# Reading a Minibinder Interface, One Mutation at a Time

The target is a C_GCAxxG_C_C family protein from Desulfovibrionaceae.

Target sequence: MSRDDIARRAHALYWERNINCARVTLVCLSELFDVELHSQIWQAAVGMHGAGRFRAQCGLVEGALMFMGLYYAGHGVPDKDIVVACRRFAEAFTARFSSLTCRDLRPGGFTKNDPPHLCETLTVDAIDFTAGFLRNHPPLQICTGPLSPPPSPTV

Starting binder, 93 residues: GLSYFTPEEWKNIQKAHRQAVPVVEEFMEKNPSLKESIEKVRKGEYEDSDEAISKIVEDLMKSEEFRSRVKVDESGKLTKKLAFIFLDNYISQ

The two are predicted to dock like this:
């Protein structure tokens, strides 16, 4: 999927479905990497856009981290190796975008006049970057031991 | 890297939203029930916030004054969907 394909998909999700950047990230990455999103993951992402618009950690980062858990655990990568990959992702994201926080990343002034979905261009760049990171860190590369079946829920 | 909107379309969306904010605030000042409904959405007092916002949008869109003061561009008019997105964004700020 090209950057233009990501741009078209993110645009549709923002302006047809009006969903937050963490959910846009989850949908785009799930389609790129053929991962099924279950309803609980969707619900869990409801407030992950800067901690409910508190302007804390960016939903583009939160959505990516949630996705990395789904993706790598689904391929049998142990929790310890997933955590290391998430740290490396956070480091790479910070190097590329200079911050992990909505307050630093958002291009607007945080006023009532800020239009909806102001971060759309950033969203496309971030998803494209994240897709590149995941392609360069396949499950076998990040795993330090043999792959195991994904753990069953214990509820 | 570019959004799906052309730069001109994006400018028109930003301008339309900037125009909508003071119009909504004027309507709230003149209509205490509208102000109360918006405040209830902000406080999470509706069981279905999206339905509440949709009903507010329906009422605003019935007003010729609201429709005439909020324009997207010379070829496009404000849709209920875009008005919903504008109002949801305003309330969430």
């Amino acid at each position: 999927m090209s950057r233009d394909d990501i741009a078209r998909r993110a645009h549709a999700l923002y302006w047809e479905r009006n969903i937050n950047c963490a959910r846009v990230t989850l949908v785009c990455l799930s389609e790129l990497f053929d991962v099924e999103l279950h309803s609980q993951i969707w619900q869990a992402a409801v407030g992950m856009h800067g901690a409910g618009r508190f302007r804390a950690q960016c939903g583009l980062v939160e959505g990516a981290l949630m996705f990395m858990g789904l993706y790598y655990a689904g391929h049998g990568v142990p929790d310890k190796d997933i955590v290391v990959a998430c740290r490396r992702f956070a480091e790479a994201f910070t190097a590329r975008f200079s911050s992990l926080t909505c307050r630093d990343l958002r291009p607007g002034g945080f006023t009532k006049n800020d239009p909806p979905h102001l971060c759309e261009t950033l969203t496309v760049d971030a998803i494209d970057f994240t897709a590149g990171f995941l392609r360069n860190h396949p499950p076998l590369q990040i795993c330090t031991g043999p792959l195991s079946p994904p753990p069953s829920p214990t509820v | 890297g570019l959004s799906y909107f052309t730069p001109e379309e994006w400018k028109n969306i930003q301008k339309a939203h900037r125009q909508a904010v003071p119009v909504v605030e004027e309507f709230m000042e003149k209509n205490p029930s509208l102000k109360e409904s918006i405040e209830k959405v902000r406080k999470g007092e509706y069981e279905d916030s999206d339905e509440a916002i949709s009903k507010i949008v329906e009422d605003l869109m019935k007003s010729e004054e609201f429709r005439s003061r909020v324009k997207v561009d010379e070829s496009g008019k404000l849709t209920k969907k875009l008005a919903f997105i504008f109002l949801d964004n305003y309330i969430s700020q």

Every structure and every effect on binding described here is a reasonable guess from a computer model; none of it has been measured.

## The N-terminal loop and the contacts of helix 5

Round 1 brings two mutations to the starting binder, G1→K in the N-terminal loop and D88→S in helix 5. The pair was evaluated for its effect on binding to the target, and the predicted call is unfavorable. G1 has no steady contact with the target, and K1 only grazes the target's R8. D88 starts out hydrogen-bonded to the target's N18, while S88 merely brushes it. Hydrogen bonds from the binder's H17 and Q93 to the target's backbone also disappear. One inference is that serine, being shorter than aspartate, reaches N18 less well. The starting binder remains the working design.

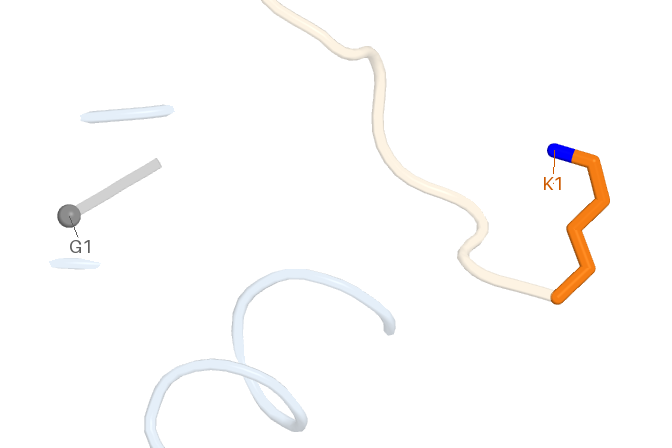
G1→K in close-up, with the old side chain in gray and the new one in orange; no target residue, which would be blue, is close enough to be drawn. Dashes in these pictures mark polar contacts in a single prediction; the discussion ignores those that don't recur across predictions.

Round 2 combines L2→Y in the loop with F86→Y in helix 5. Applied to this binder, the two are predicted to yield a much looser binder of the target. L2 has no steady partner, but F86 rests against the target's P116. With both tyrosines in place the model settles on no trustworthy arrangement, so there are no new contacts to read. Perhaps the hydroxyl that tyrosine adds sits poorly at the nonpolar contact with P116, though the pair cannot show which mutation matters. Neither is kept.

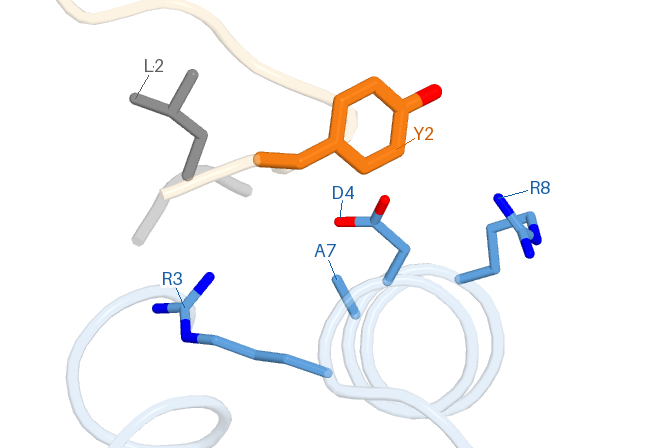
L2→Y in close-up, with the target's R3, D4, A7 and R8.

Round 3 makes three mutations: S3→G in the loop, E25→D in helix 1 and S92→N near the end of helix 5. Now, when it comes to this trio, binding to the target is predicted to get better. G3 lightly touches the target's R8 and H11, where S3 had no steady contact. D25 keeps the salt bridge to the target's K112 but loses the packing E25 had there. N92 still packs against the target's R53, without the backbone hydrogen bond seen for S92. Nearby, the binder's Y4 gains a hydrogen bond to the target's D4. That new polar contact may contribute, but the three mutations cannot be separated. All three are carried forward.

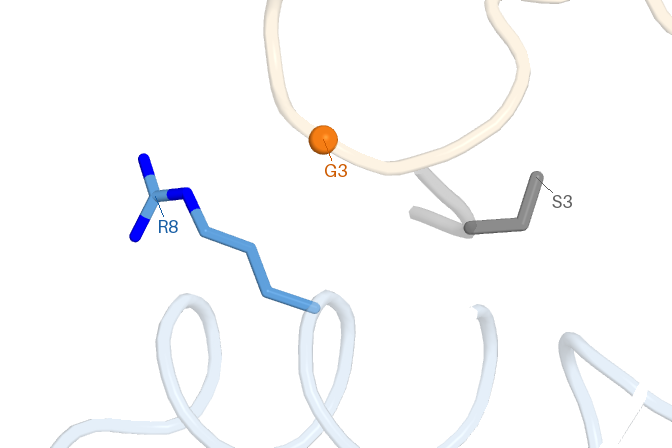
S3→G in close-up, with the target's R8.

## Helix 5 beside E16 and W15

Round 4 tests one mutation, K81→Q in helix 5. The binder with Q81 is predicted to underperform the working design. K81 packs against the target's E16 and forms a salt bridge with it; Q81 instead hydrogen-bonds to the backbone of E16. Two other hydrogen bonds go, from Y4 to the target's D4 and from H17 to the backbone of N113, although H17 now packs against D114. The likely reason is charge: glutamine is neutral and cannot pair with an acid as lysine does. K81 stays.

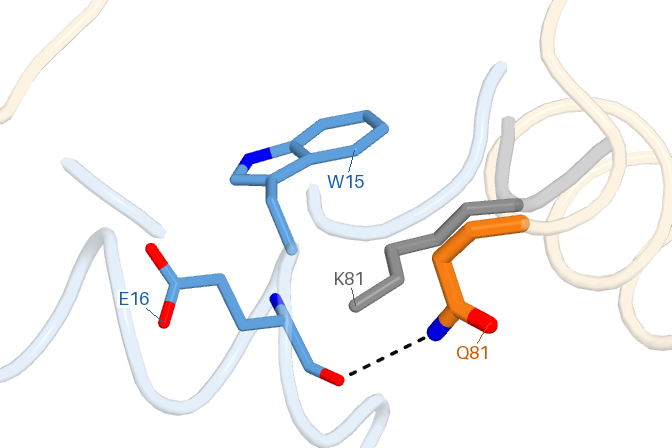
K81→Q in close-up, with the target's W15 and E16.

Round 5 trims two side chains, I13→V in helix 1 and I85→A in helix 5. Affinity for the target, with the working design as reference, is predicted to decrease sharply. I13 packs on the target's W15, and I85 covers W15, N18 and P116. The altered binder has no dependable modelled pose, so its contacts are unknown. Alanine is much smaller than isoleucine, and a reasonable inference is that it leaves W15 poorly covered. Valine is a milder cut, but this round alone cannot divide the blame. Both isoleucines stay.

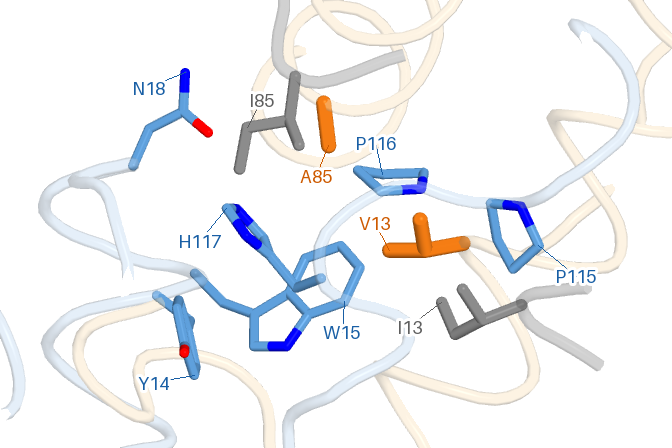
I13→V and I85→A in close-up, with the target's Y14, W15, N18, P115, P116 and H117.

## Helix 1, the loop and their neighbors

Round 6 joins Q14→A in helix 1 to E64→D in helix 4. Together they seem, by prediction, to enhance affinity. Q14 packs against the target's P115, and A14 still does. Residue 64 has no steady target contact before or after, and its negative charge is retained. The contact list therefore explains little. A small nonpolar side chain may simply suit P115 better than a polar one, but the credit belongs to the pair. Both mutations enter the working design.

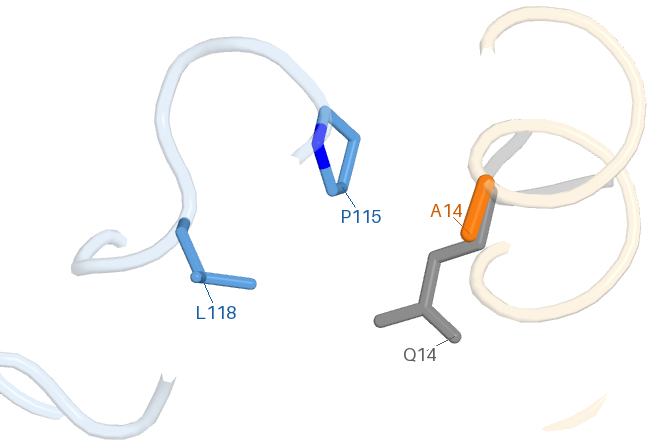
Q14→A in close-up, with the target's P115 and L118.

Round 7 makes three conservative swaps: Y4→F in the loop, R18→K in helix 1 and K81→R in helix 5. Evaluated for their effect on binding to the target, they draw a predicted call of unfavorable. F4 still packs on the target's A7, R8 and H11, but loses both the hydrogen bond to D4 and the packing there. K18 grazes N113 just as R18 did. R81 keeps its packing on E16 and adds a hydrogen bond to that residue's backbone, while the binder's Y90 gains packing on K112. The missing hydroxyl of phenylalanine is the plainest candidate, though not an isolated one. The working design is unchanged.

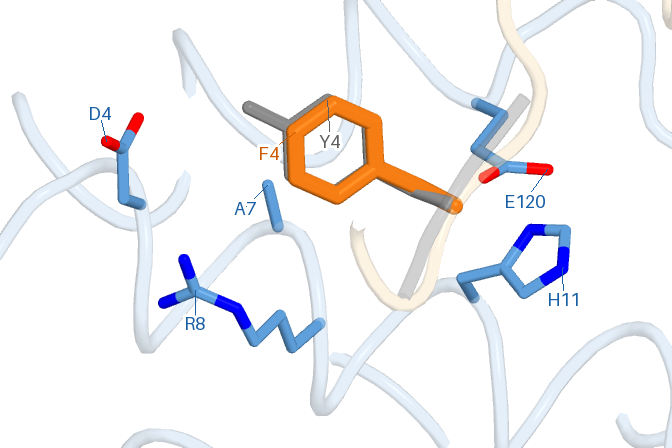
Y4→F in close-up, with the target's D4, A7, R8, H11 and E120.

## The W15 contact and the middle of helix 1

Round 8 places two tyrosines on helix 5, L82→Y and I85→Y. Applied to this binder, they are predicted to yield a much looser binder of the target. L82 packs on the target's W15, and I85 on W15, N18 and P116. Again the model offers no reliable pose for the variant. Tyrosine is bulkier than either original residue and carries a polar hydroxyl, so crowding is a fair inference, with the two positions untested separately. L82 and I85 remain.

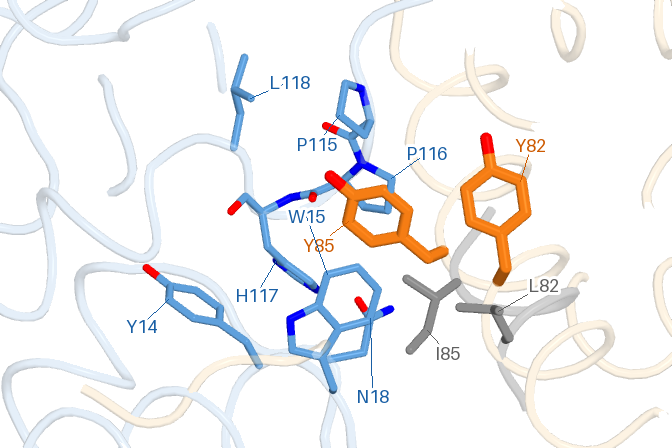
L82→Y and I85→Y in close-up, with the target's Y14, W15, N18, P115, P116, H117 and L118.

Round 9 changes one residue, P22→E in helix 1. Now, when it comes to this mutation, binding to the target is predicted to get better. Neither P22 nor E22 has a steady target contact, so the interface does not explain the gain. One possibility is indirect: proline generally fits poorly within a helix, and glutamate fits well. E22 is carried forward.

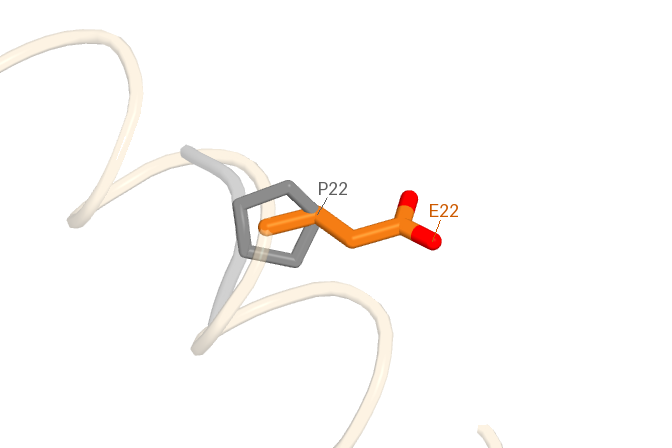
P22→E in close-up, with no target residue close enough to be drawn.

## The far end of helix 5

Round 10 pairs F84→R with N92→D, both in helix 5. The binder carrying them is predicted to underperform the working design. F84 only skims the target's N18, and R84 has no steady contact. N92 packs on the target's R53 and hydrogen-bonds to it through its own backbone; D92 keeps just the packing. Q93 also loses its hydrogen bond to the backbone of D114. An acid facing an arginine might look attractive on charge alone, so the contacts give no firm reason for the result. F84 and N92 are retained.

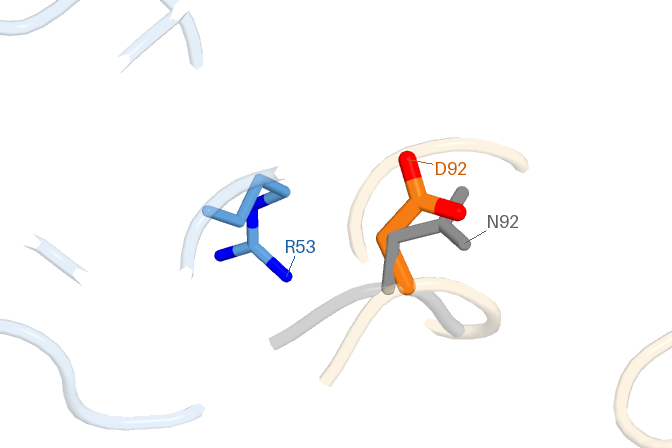
N92→D in close-up, with the target's R53.

Round 11 combines A14→F in helix 1 with N89→I in helix 5. Affinity for the target, with the working design as reference, is predicted to decrease sharply. A14 packs on the target's P115. N89 packs on P116, and its side chain hydrogen-bonds to the backbone of D114. No confident arrangement emerges for the double mutant. Isoleucine's side chain cannot form that hydrogen bond, which may matter, but the much larger phenylalanine arrives at the same time. Both changes are dropped.

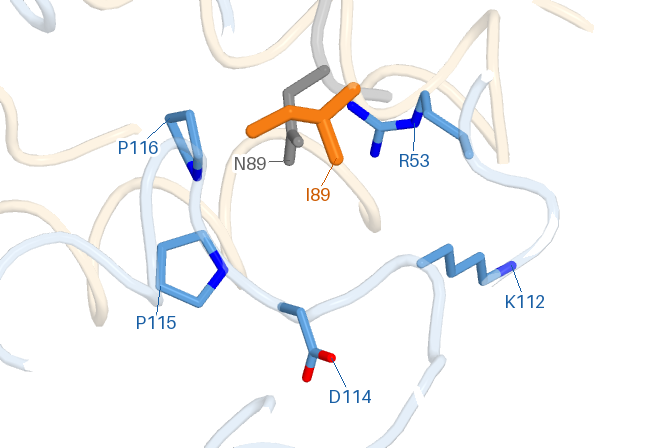
N89→I in close-up, with the target's R53, K112, D114, P115 and P116.

## Around the target's W15

Round 12 puts positive charges at two positions, W10→R in helix 1 and I85→K in helix 5. They seem, by prediction, to diminish affinity greatly. W10 packs on the target's W15 and E120, while I85 covers W15, N18 and P116. The model finds no credible pose for the variant. The probable problem is polarity, since charged side chains replace nonpolar ones beside W15, though either mutation could dominate. W10 and I85 stay.

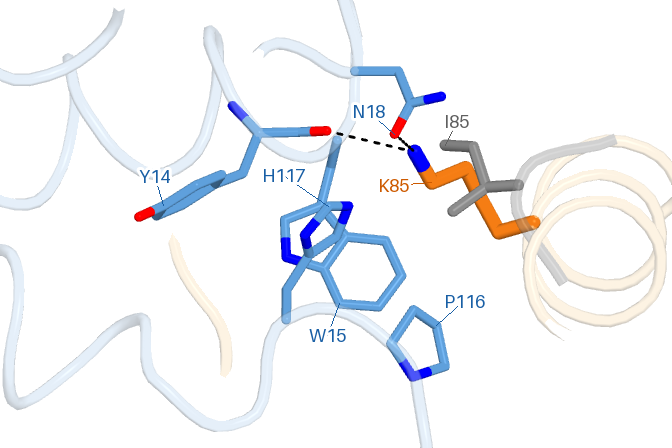
I85→K in close-up, with the target's Y14, W15, N18, P116 and H117.

Round 13 returns to I13→V in helix 1, this time alone. It was evaluated for its effect on binding to the target, and the predicted call is neutral. I13 lightly touches the target's W15 and P115; V13 packs on W15. Valine is slightly smaller but equally nonpolar, which probably explains the tolerance. This also suggests that I85→A did most of the damage in round 5, although the background has changed a little since then. The working design keeps I13.

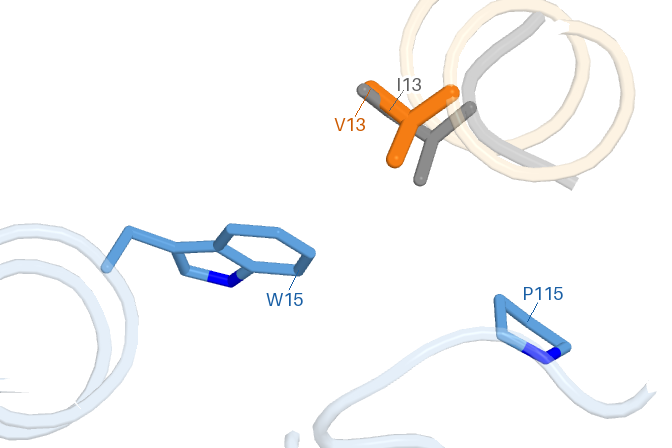
I13→V in close-up, with the target's W15 and P115.

Round 14 pairs W10→H in helix 1 with L82→G in helix 5. Applied to this binder, they are predicted to yield a much looser binder of the target. H10 packs on the target's E120 and hydrogen-bonds to T121, but no longer packs on W15. G82 has no steady contact, so W15 loses L82 too. A14 and F86 come away from P115 and P116. H17 trades its hydrogen bond to the backbone of N113 for one to that of D114 and packs there, and Y90 packs on K112. The new polar contacts presumably fail to repay the lost nonpolar cover. Neither mutation is kept.

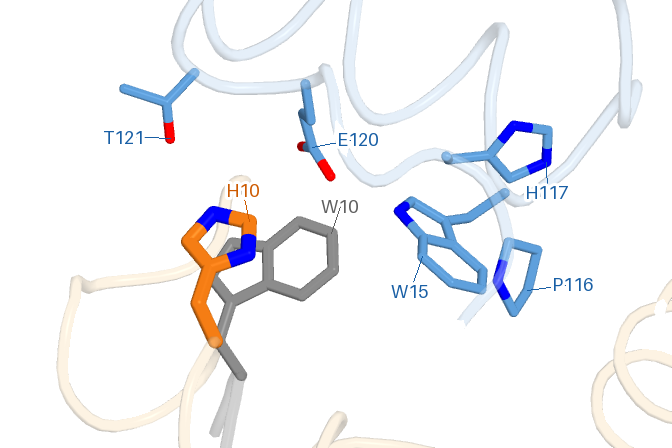
W10→H in close-up, with the target's W15, P116, H117, E120 and T121.

Round 15 alters the loop with Y4→Q and F5→A. Now, when it comes to this pair, binding to the target is predicted to get much worse. Y4 hydrogen-bonds to the target's D4 and packs on D4, A7, R8 and H11; Q4 packs only on A7 and hydrogen-bonds to T121. F5 packs on H11 and W15, whereas A5 just grazes H11 and E120. W10 picks up packing on H117. Losing two aromatic side chains is the likely cause, with their shares unknown. The working design stands.

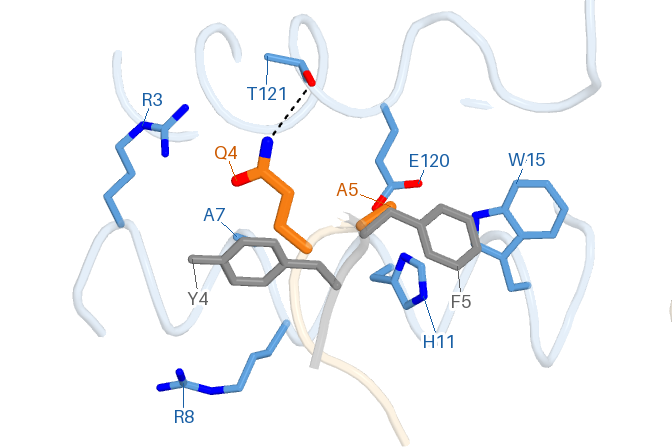
Y4→Q and F5→A in close-up, with the target's R3, A7, R8, H11, W15, E120 and T121.

## The final binder

The best design is the one reached in round 9. It carries S3→G, Q14→A, P22→E, E25→D, E64→D and S92→N, and is predicted to bind far better than the starting binder.

Final binder: GLGYFTPEEWKNIAKAHRQAVEVVDEFMEKNPSLKESIEKVRKGEYEDSDEAISKIVEDLMKSDEFRSRVKVDESGKLTKKLAFIFLDNYINQ

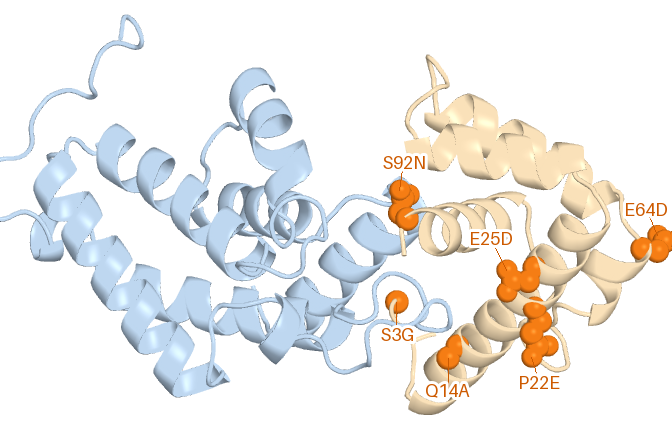
The whole final complex, with the target in pale blue, the binder in pale orange and the side chains that differ from the start as orange spheres.

## What this target wants from a binder

The predictions favor a nonpolar cover over the target's W15, built from F5, W10, L82 and I85. Position 85 has the most evidence: alanine, tyrosine and lysine all came with large predicted losses, each alongside another mutation. Isoleucine's size and nonpolar character seem to suit it. Position 13 is more forgiving, accepting isoleucine or valine. At position 10, avoid arginine and histidine, remembering that both were tested in pairs.

Near the target's P115 and P116, keep F86 and a small residue at 14. Alanine appeared in a predicted gain and phenylalanine in a large predicted loss, neither alone. N89 is worth keeping for its hydrogen bond to the backbone of D114.

At the edges, match charge and polarity. K81 suits the target's E16, and its replacement by glutamine is a clean, single-mutation loss in the predictions. An acid at 25 can pair with K112. Y4 offers both aromatic packing and a hydrogen bond to D4, and D88 can hydrogen-bond to N18. Asparagine at 92 looks preferable to aspartate, with the reason unresolved.

Finally, look beyond the contacts: P22→E, alone and away from the target, still brought a predicted gain.